# Substitutions at the interface of a minibinder and a cyanobacterial HIT family protein

Target, a HIT family protein from Cyanophyceae: MAASSARWREAKGCCWKTHSKLYIADAYPVSVGHSLVIPRRHVADGMELHQPEWNAVVELLRQRREMLSARDAAINGWNVGLNSGVAAGQTVFHAHWHLIPRREGDCKQPRGGVRGVIAGRQGY

Starting minibinder, 92 residues: VTIEERARALAEEASKKGDATKGMVAYIANKETGELIPVRERFDLEALRPLLPGYTETQTPEEQERFQRFLDEIFDYIDENDIEVEVFLFRV

Modelled complex:
């Protein structure tokens, strides 16, 4: 009872408030349903999230995945990631996590997945 | 018809009527009511431009502060209304 109340206020103040999302959709998306999960706290590097913030990000990613799957049966895979630092291609210095829905045939050679962040090194 | 499908239809209509700001529109969706509010009407739409696909420039300190202010404002909106939201961003 009292512990539940304390956890509620704590989650609402810090980690609970990170569940807002920016959904990127345009005429030429990476994949339909490509979503961002963005924590409230102003921190550039997602690797510097506090543990409750990490927990909140994971929960929001799962919730978004469930929502998208429920309305699009063609989705049968996912890539999840973040860019940490300019060398990794980070251009917006507020931590954000990408959730990218994948569908059979959406690219010719999906094997390797995130290895493709360096051009020419995805497949083998 | 999902909230996302309605937002996309609004984005297409805005594009046809020339209401898109430099080829970009965005909407804030209240997940409980289904209401869609154009970001341009209430918030700093331009703060979202670095998130568009194809944007290649590294965020400047001024753009970073602009994005932080946008996030502060949208989280204040969430707090004041005690709601959950989604933001739909379209390149048109």
């Amino acid at each position: 009872m009292a512990a539940s109340s304390a956890r509620w206020r704590e989650a609402k103040g810090c980690c609970w408030k990170t569940h807002s999302k920016l959904y990127i959709a345009d005429a030429y998306p990476v994949s339909v349903g490509h979503s961002l999960v963005i924590p409230r706290r102003h921190v550039a590097d997602g690797m510097e999230l506090h543990q409750p913030e990490w927990n909140a990000v994971v929960e929001l990613l799962r919730q978004r995945r469930e929502m998208l799957s429920a309305r699009d049966a063609a989705i049968n895979g996912w890539n999840v990631g973040l860019n940490s630092g300019v060398a990794a291609g980070q251009t917006v210095f507020h931590a954000h996590w990408h959730l990218i829905p994948r569908r059979e045939g959406d690219c010719k050679q999906p094997r390797g997945g995130v290895r493709g962040v360096i051009a020419g090194r995805q497949g083998y | 018809v999902t909230i996302e499908e309605r937002a996309r239809a609004l984005a297409e209509e805005a594009s046809k009527k020339g209401d898109a700001t430099k080829g970009m529109v965005a909407y804030i969706a209240n997940k409980e009511t289904g209401e869609l509010i154009p970001v341009r009407e209430r918030f700093d739409l331009e703060a979202l431009r670095p998130l568009l696909p194809g944007y290649t420039e590294t965020q400047t300190p001024e753009e970073q502060e602009r994005f932080q202010r946008f996030l502060d404002e949208i989280f204040d909106y969430i707090d004041e209304n005690d709601i959950e939201v989604e933001v739909f961003l379209f390149r048109v």

The site comprised a target strand spanning H19 to D26, a neighbouring surface around I38, R40 and H42, and a loop carrying T91 to H94. Binder strand 3 paired with the target strand, while binder helix 3 reached from the target loop to R40. All structures and binding outcomes described here were computed, with no affinity measurements behind them. Each variant was compared with the parent sequence, the best design at that point, from which it was made.

## Helix 3 and the paired strands

The first variant combined Q64R and F88V, and predicted binding was essentially unchanged. In helix 3, arginine preserved the glutamine's packing against target F93 and its hydrogen bond to that residue's backbone. In strand 3, the smaller valine lost contact with target Y23, suggesting that this aromatic pairing was dispensable here. Neither substitution was retained.

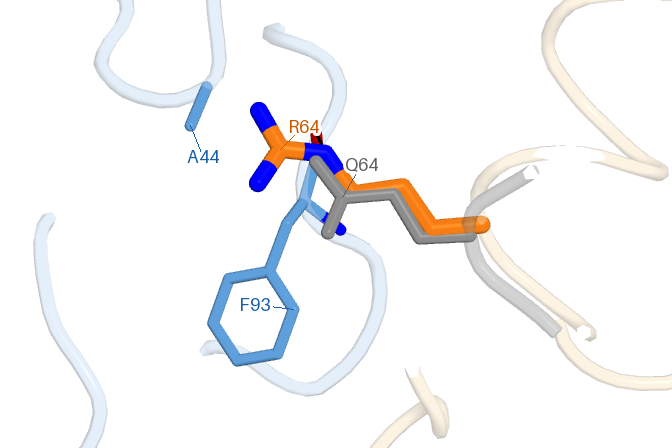
Q64R beside target A44 and F93, with the old side chain gray, the new one orange and target residues blue. In every panel, a dashed line is a polar contact in that particular model; the text counts only contacts that most of the models share.

Q64W with V87F also scored level with the parent sequence. Tryptophan gave up the hydrogen bond but lay against target V92 and F93, while binder position 87 lost its backbone pairing with target K21 and Y23 and its contact with L22. The binder shifted, and new salt bridges to target R40 and R71 may have compensated. The parent sequence was kept.

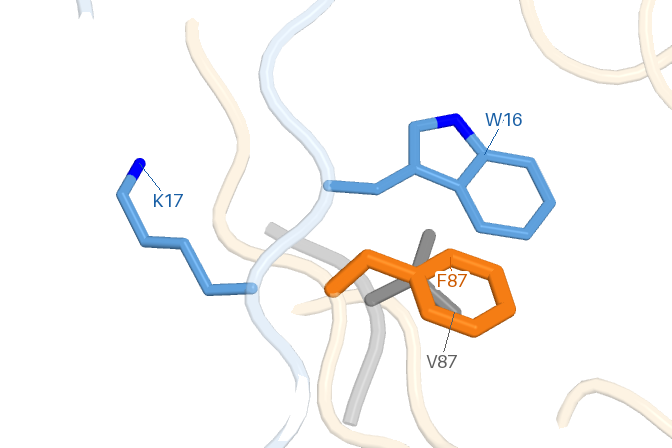
V87F with target W16 and K17, the old binder superimposed on the new pose.

Q68D and D79E, both in helix 3, were predicted to impair binding and were discarded. Binder D68 added hydrogen bonds to target H42 and H94, but E79 bridged only to target R40, whereas the shorter aspartate had also engaged K17. The binder moved and lost a backbone bond between its V87 and target K21, so the losses apparently outweighed the new polar contacts.

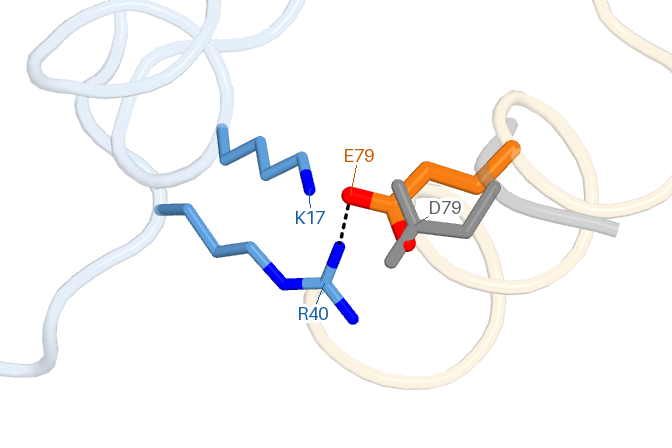
D79E with target K17 and R40.

Predicted binding was weaker for F75L with F88D, and the pair was dropped. Leucine still rested against target R40, but aspartate left target Y23 and only grazed A25 as the binder shifted. Since valine had been tolerated at position 88, the cost may have come from aspartate's charge and poor strand propensity, or from the smaller side chain at 75.

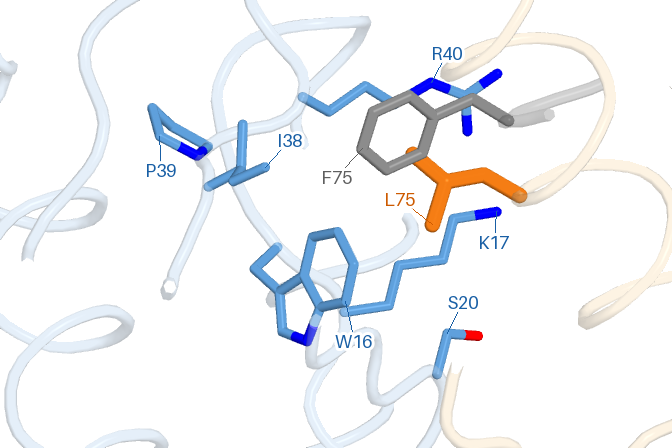
F75L among target W16, K17, S20, I38, P39 and R40.

The variant carrying L51N and D82T scored below the parent sequence and was set aside. In binder helix 2, L51 had nestled against target L22, L36 and V92; asparagine held none of these contacts, and binder T82 merely brushed target H19. A polar amide probably suited this hydrophobic patch poorly. The displaced binder also lost the backbone bond from its L89 to target Y23.

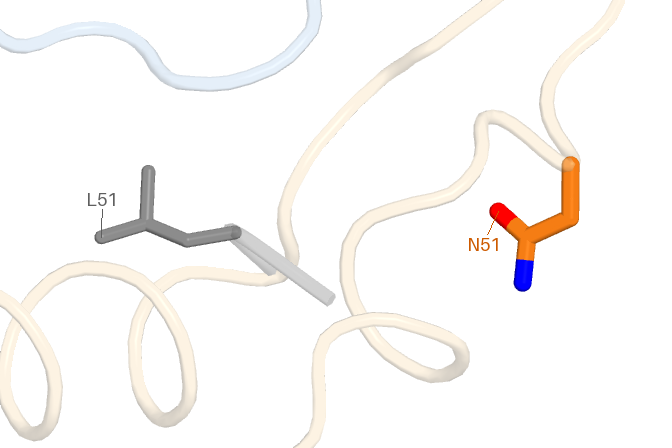
L51N, with the old binder superimposed on the new pose and no target residue near enough to draw.

Q68T with L71K was expected to reduce affinity and was not adopted. Threonine maintained contact with target H42. Lysine stayed against target H94 and gained hydrogen bonds to H42 and the R40 backbone, but lost the leucine's contact with target I38. Those bonds may not have repaid the cost of partly burying a charge beside an arginine.

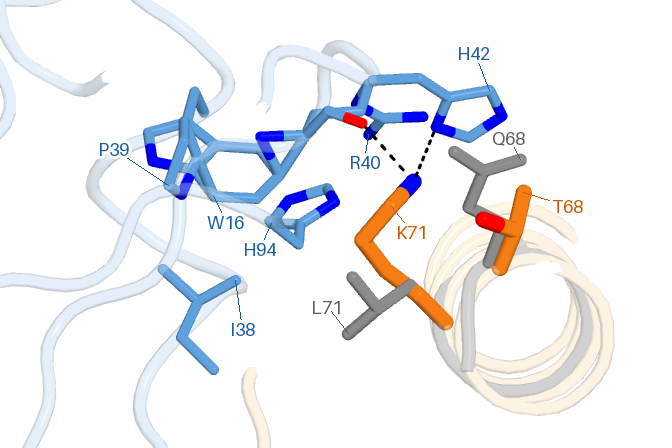
L71K and Q68T among target W16, I38, P39, R40, H42 and H94.

T58P with V87I was predicted to improve binding, and this variant became the parent sequence. The contacts did not explain the gain: binder position 58 still met target F93, and position 87 still paired with target K21 and Y23 and touched L22. Proline may have stiffened its loop, or isoleucine may have added hydrophobic bulk while keeping the β-branching that favors strands.

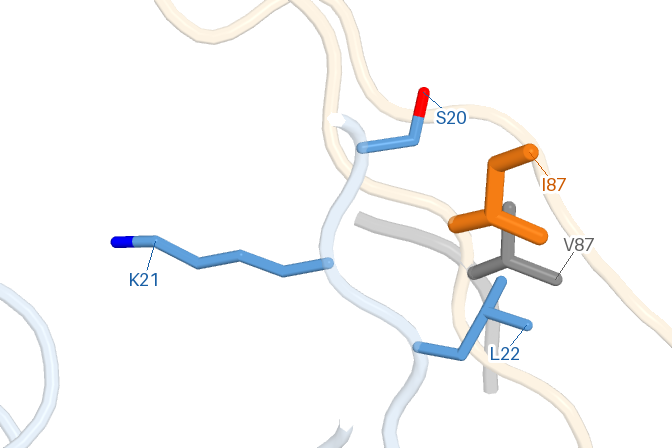
V87I beside target S20, K21 and L22.

## The H42 surface and the flanks of the site

With K31A and D72H, predicted binding was reduced, and neither was kept. Alanine removed a binder loop charge near the similarly charged target K21, while histidine lost the aspartate's hydrogen bond to target H42. The binder shifted, and its E4 parted from target Y23 and R71. Any relief of repulsion seemed insufficient to offset these losses.

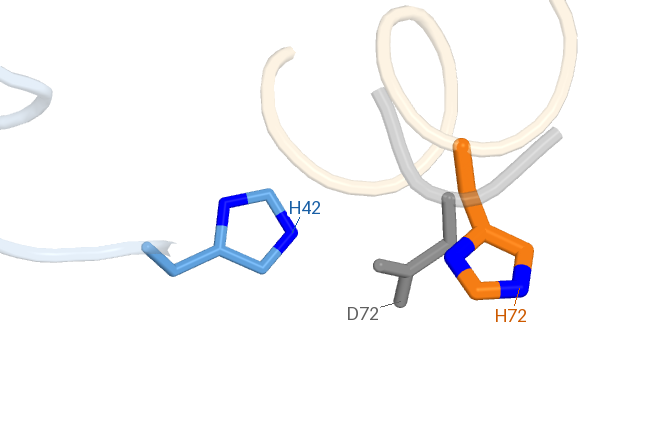
D72H with target H42.

L48Y with F90L scored far below the parent sequence and was rejected. Binder F90 had lain against target Y23 and A25, and L48 in helix 2 had skimmed target L22. Neither replacement held a contact, and the binder adopted a different pose. Losing the ring on strand 3, or crowding helix 2 with tyrosine, could have been responsible.

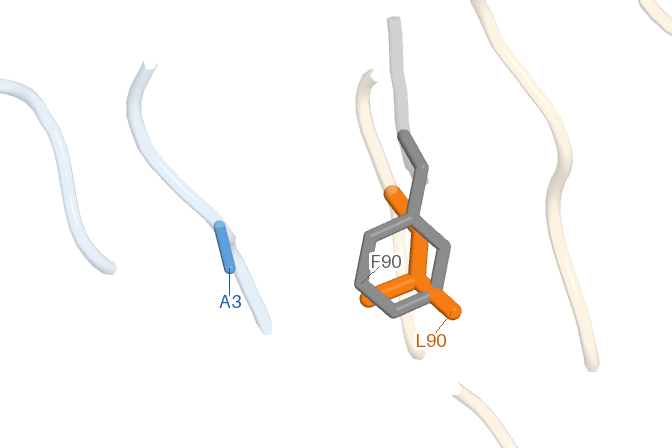
F90L with target A3, the old binder superimposed on the new pose.

E57R and I74L left predicted binding about the same, so the parent sequence stood. Binder position 57 only grazed target T91 with either charge, and leucine at 74 lost a marginal contact with target S20. Both positions appeared peripheral, although the pose shifted.

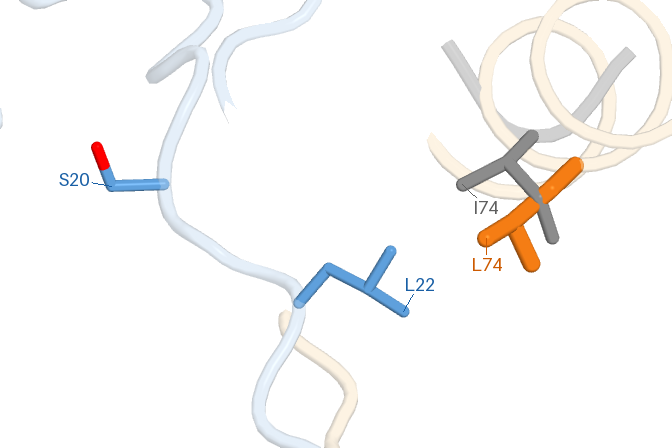
I74L with target S20 and L22.

Combining Q68F with D72T weakened predicted binding, and both were discarded. Phenylalanine met target H42 as glutamine had, but threonine did not reproduce the aspartate's hydrogen bond to it. Binder R91 also lost its salt bridge to target D26. Together with D72H, this suggested a preference for aspartate at 72, though neither substitution was tested alone.

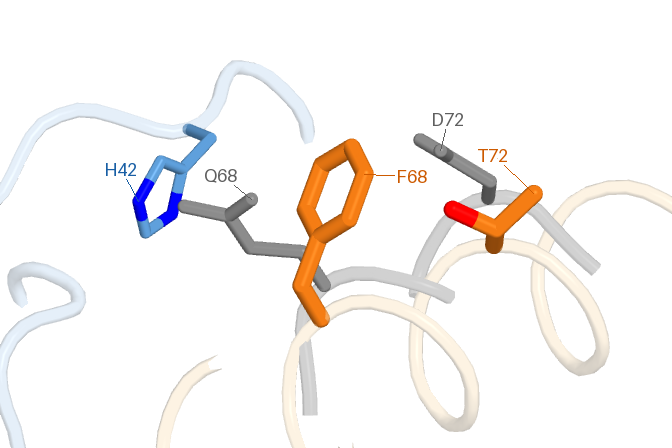
Q68F and D72T beside target H42.

## The amino terminus, loops and strand 3

T2D with I74L was expected to enhance affinity, and both entered the parent sequence. Threonine had scarcely reached target R71, whereas aspartate lay against it and formed a salt bridge. Binder L74 only brushed target S20, but helix 3 gained contacts with target W16, K17 and I38 while losing one with V92. The charge pair was the simplest explanation, although leucine may have helped to reseat the helix.

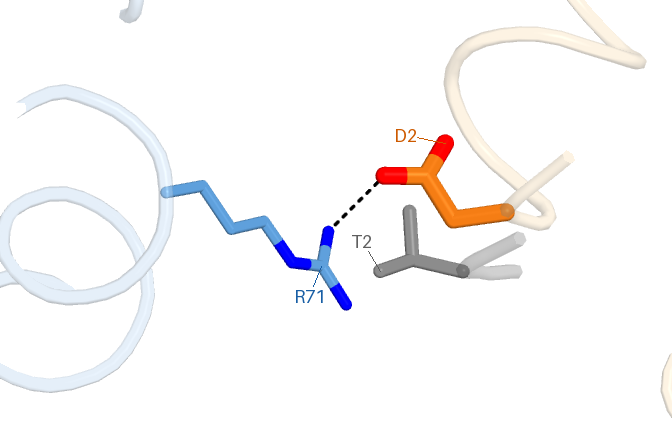
T2D with target R71.

L52M with E57R scored below the parent sequence and was not carried forward. Binder position 52 made no lasting contact before or after, and position 57 remained at the fringe of target T91, so local contacts offered no explanation. The effect may have been indirect, since helix 3 lost its recently acquired contacts with target W16, K17 and I38.

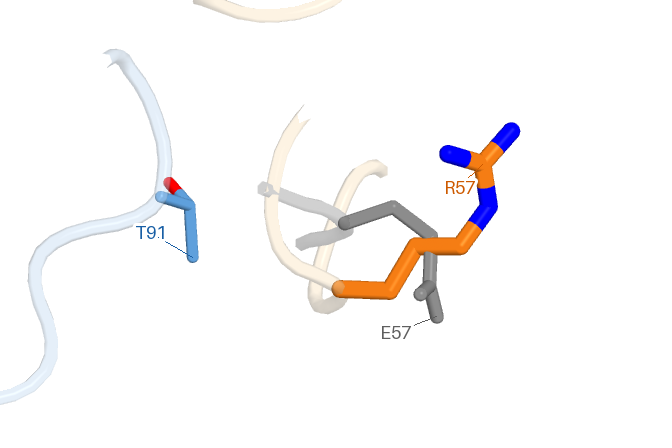
E57R beside target T91.

Predicted binding was much weaker with D2T and K31L, which were rejected. Restoring threonine abolished the salt bridge to target R71, and leucine exchanged the lysine's proximity to target K21 for a glancing contact with Y23. The binder shifted, and its E4 separated from target R64. This was consistent with a useful role for binder D2, but did not isolate it.

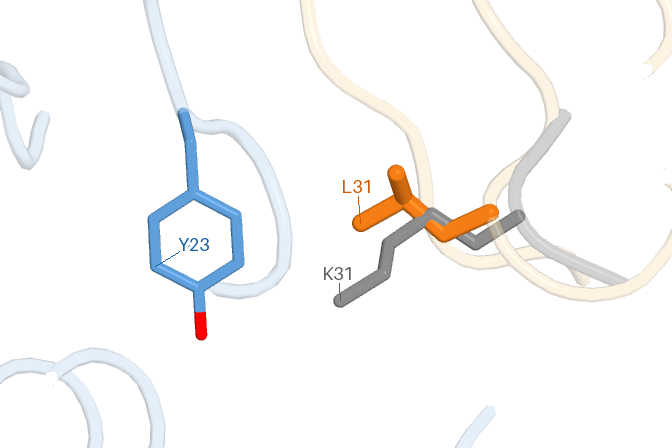
K31L with target Y23, the old binder superimposed on the new pose.

K31L paired with E73D was predicted to impair binding severely, and the parent sequence was retained. Neither new residue engaged the target, yet the binder moved, and its D2 and E4 lost contacts with target R71 and R64, respectively. Every variant lacking binder K31 had fared worse, suggesting that this lysine supported the fold or pose despite the nearby positive charge, although it was never changed alone.

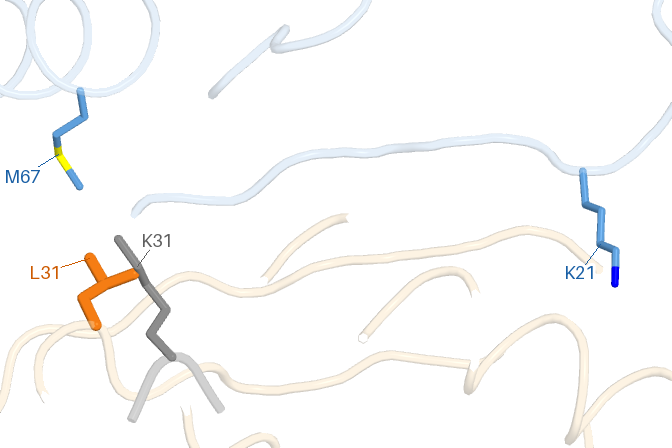
K31L with target K21 and M67.

E12R with L89I was expected to reduce affinity and was dropped. Position 12 in binder helix 1 stayed off the interface. Binder L89 had touched target L22 and formed backbone bonds with Y23 and A25, all of which isoleucine lost as the pose shifted. Side-chain shape therefore seemed to matter here, even between isomers.

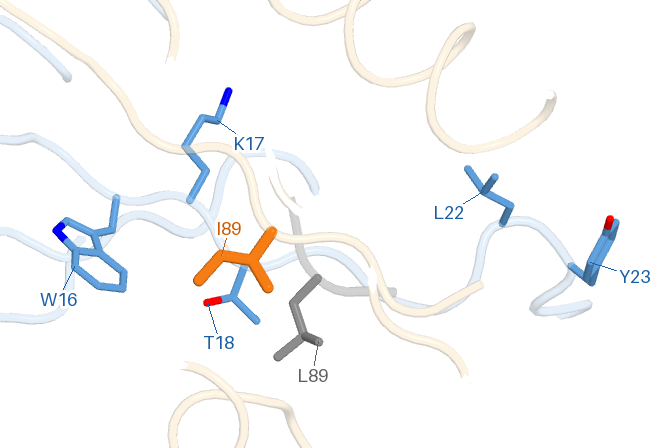
L89I with target W16, K17, T18, L22 and Y23.

E4G with F88R scored far below the parent sequence and was discarded. Binder E4 had formed a salt bridge with target R64, and F88 had rested on target Y23. The variant could not be placed reliably, so its contacts were unknown. Glycine removed a charge and may have loosened helix 1, while arginine may have been repelled by the basic target surface nearby.

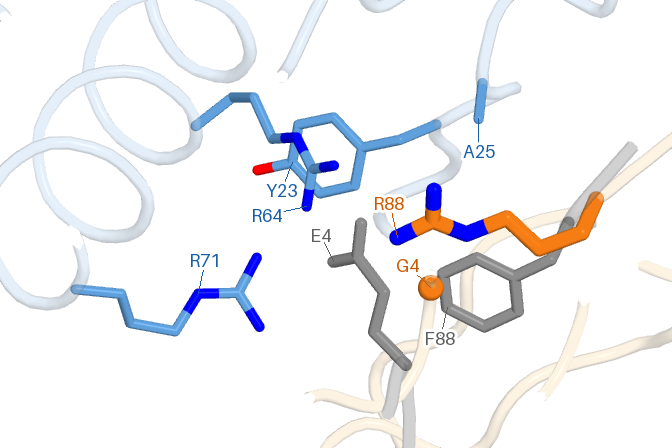
F88R and E4G with target Y23, A25, R64 and R71.

## The interface as a whole

The best design carried T2D, T58P, I74L and V87I. It scored far above the starting minibinder, and its interface was predicted with confidence.

Final sequence: VDIEERARALAEEASKKGDATKGMVAYIANKETGELIPVRERFDLEALRPLLPGYTEPQTPEEQERFQRFLDELFDYIDENDIEVEIFLFRV

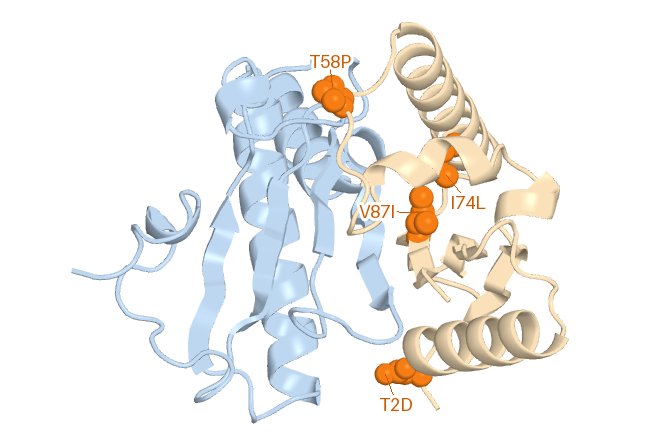
The final complex, with the target pale blue, the binder pale orange and side chains that differ from the start shown as orange spheres.

The predictions favored a binder strand paired with the target backbone from K21 to A27, with a β-branched hydrophobic residue at 87, leucine at 89 and phenylalanine at 90. They also favored binder L51 against the target L22 patch, P58 against target F93, and nonpolar L71 and F75 along helix 3. Acidic binder residues suited the surrounding target side chains: D2 with R71, E4 with R64, D72 with H42 and D79 with R40.

Binder position 64 tolerated varied side chains, and 88 tolerated valine. Weaker predicted binding accompanied polar residues at 51 or 71, charges at 88, and replacement of K31 or Q68. Because substitutions came in pairs, each of these single-position preferences remained an inference.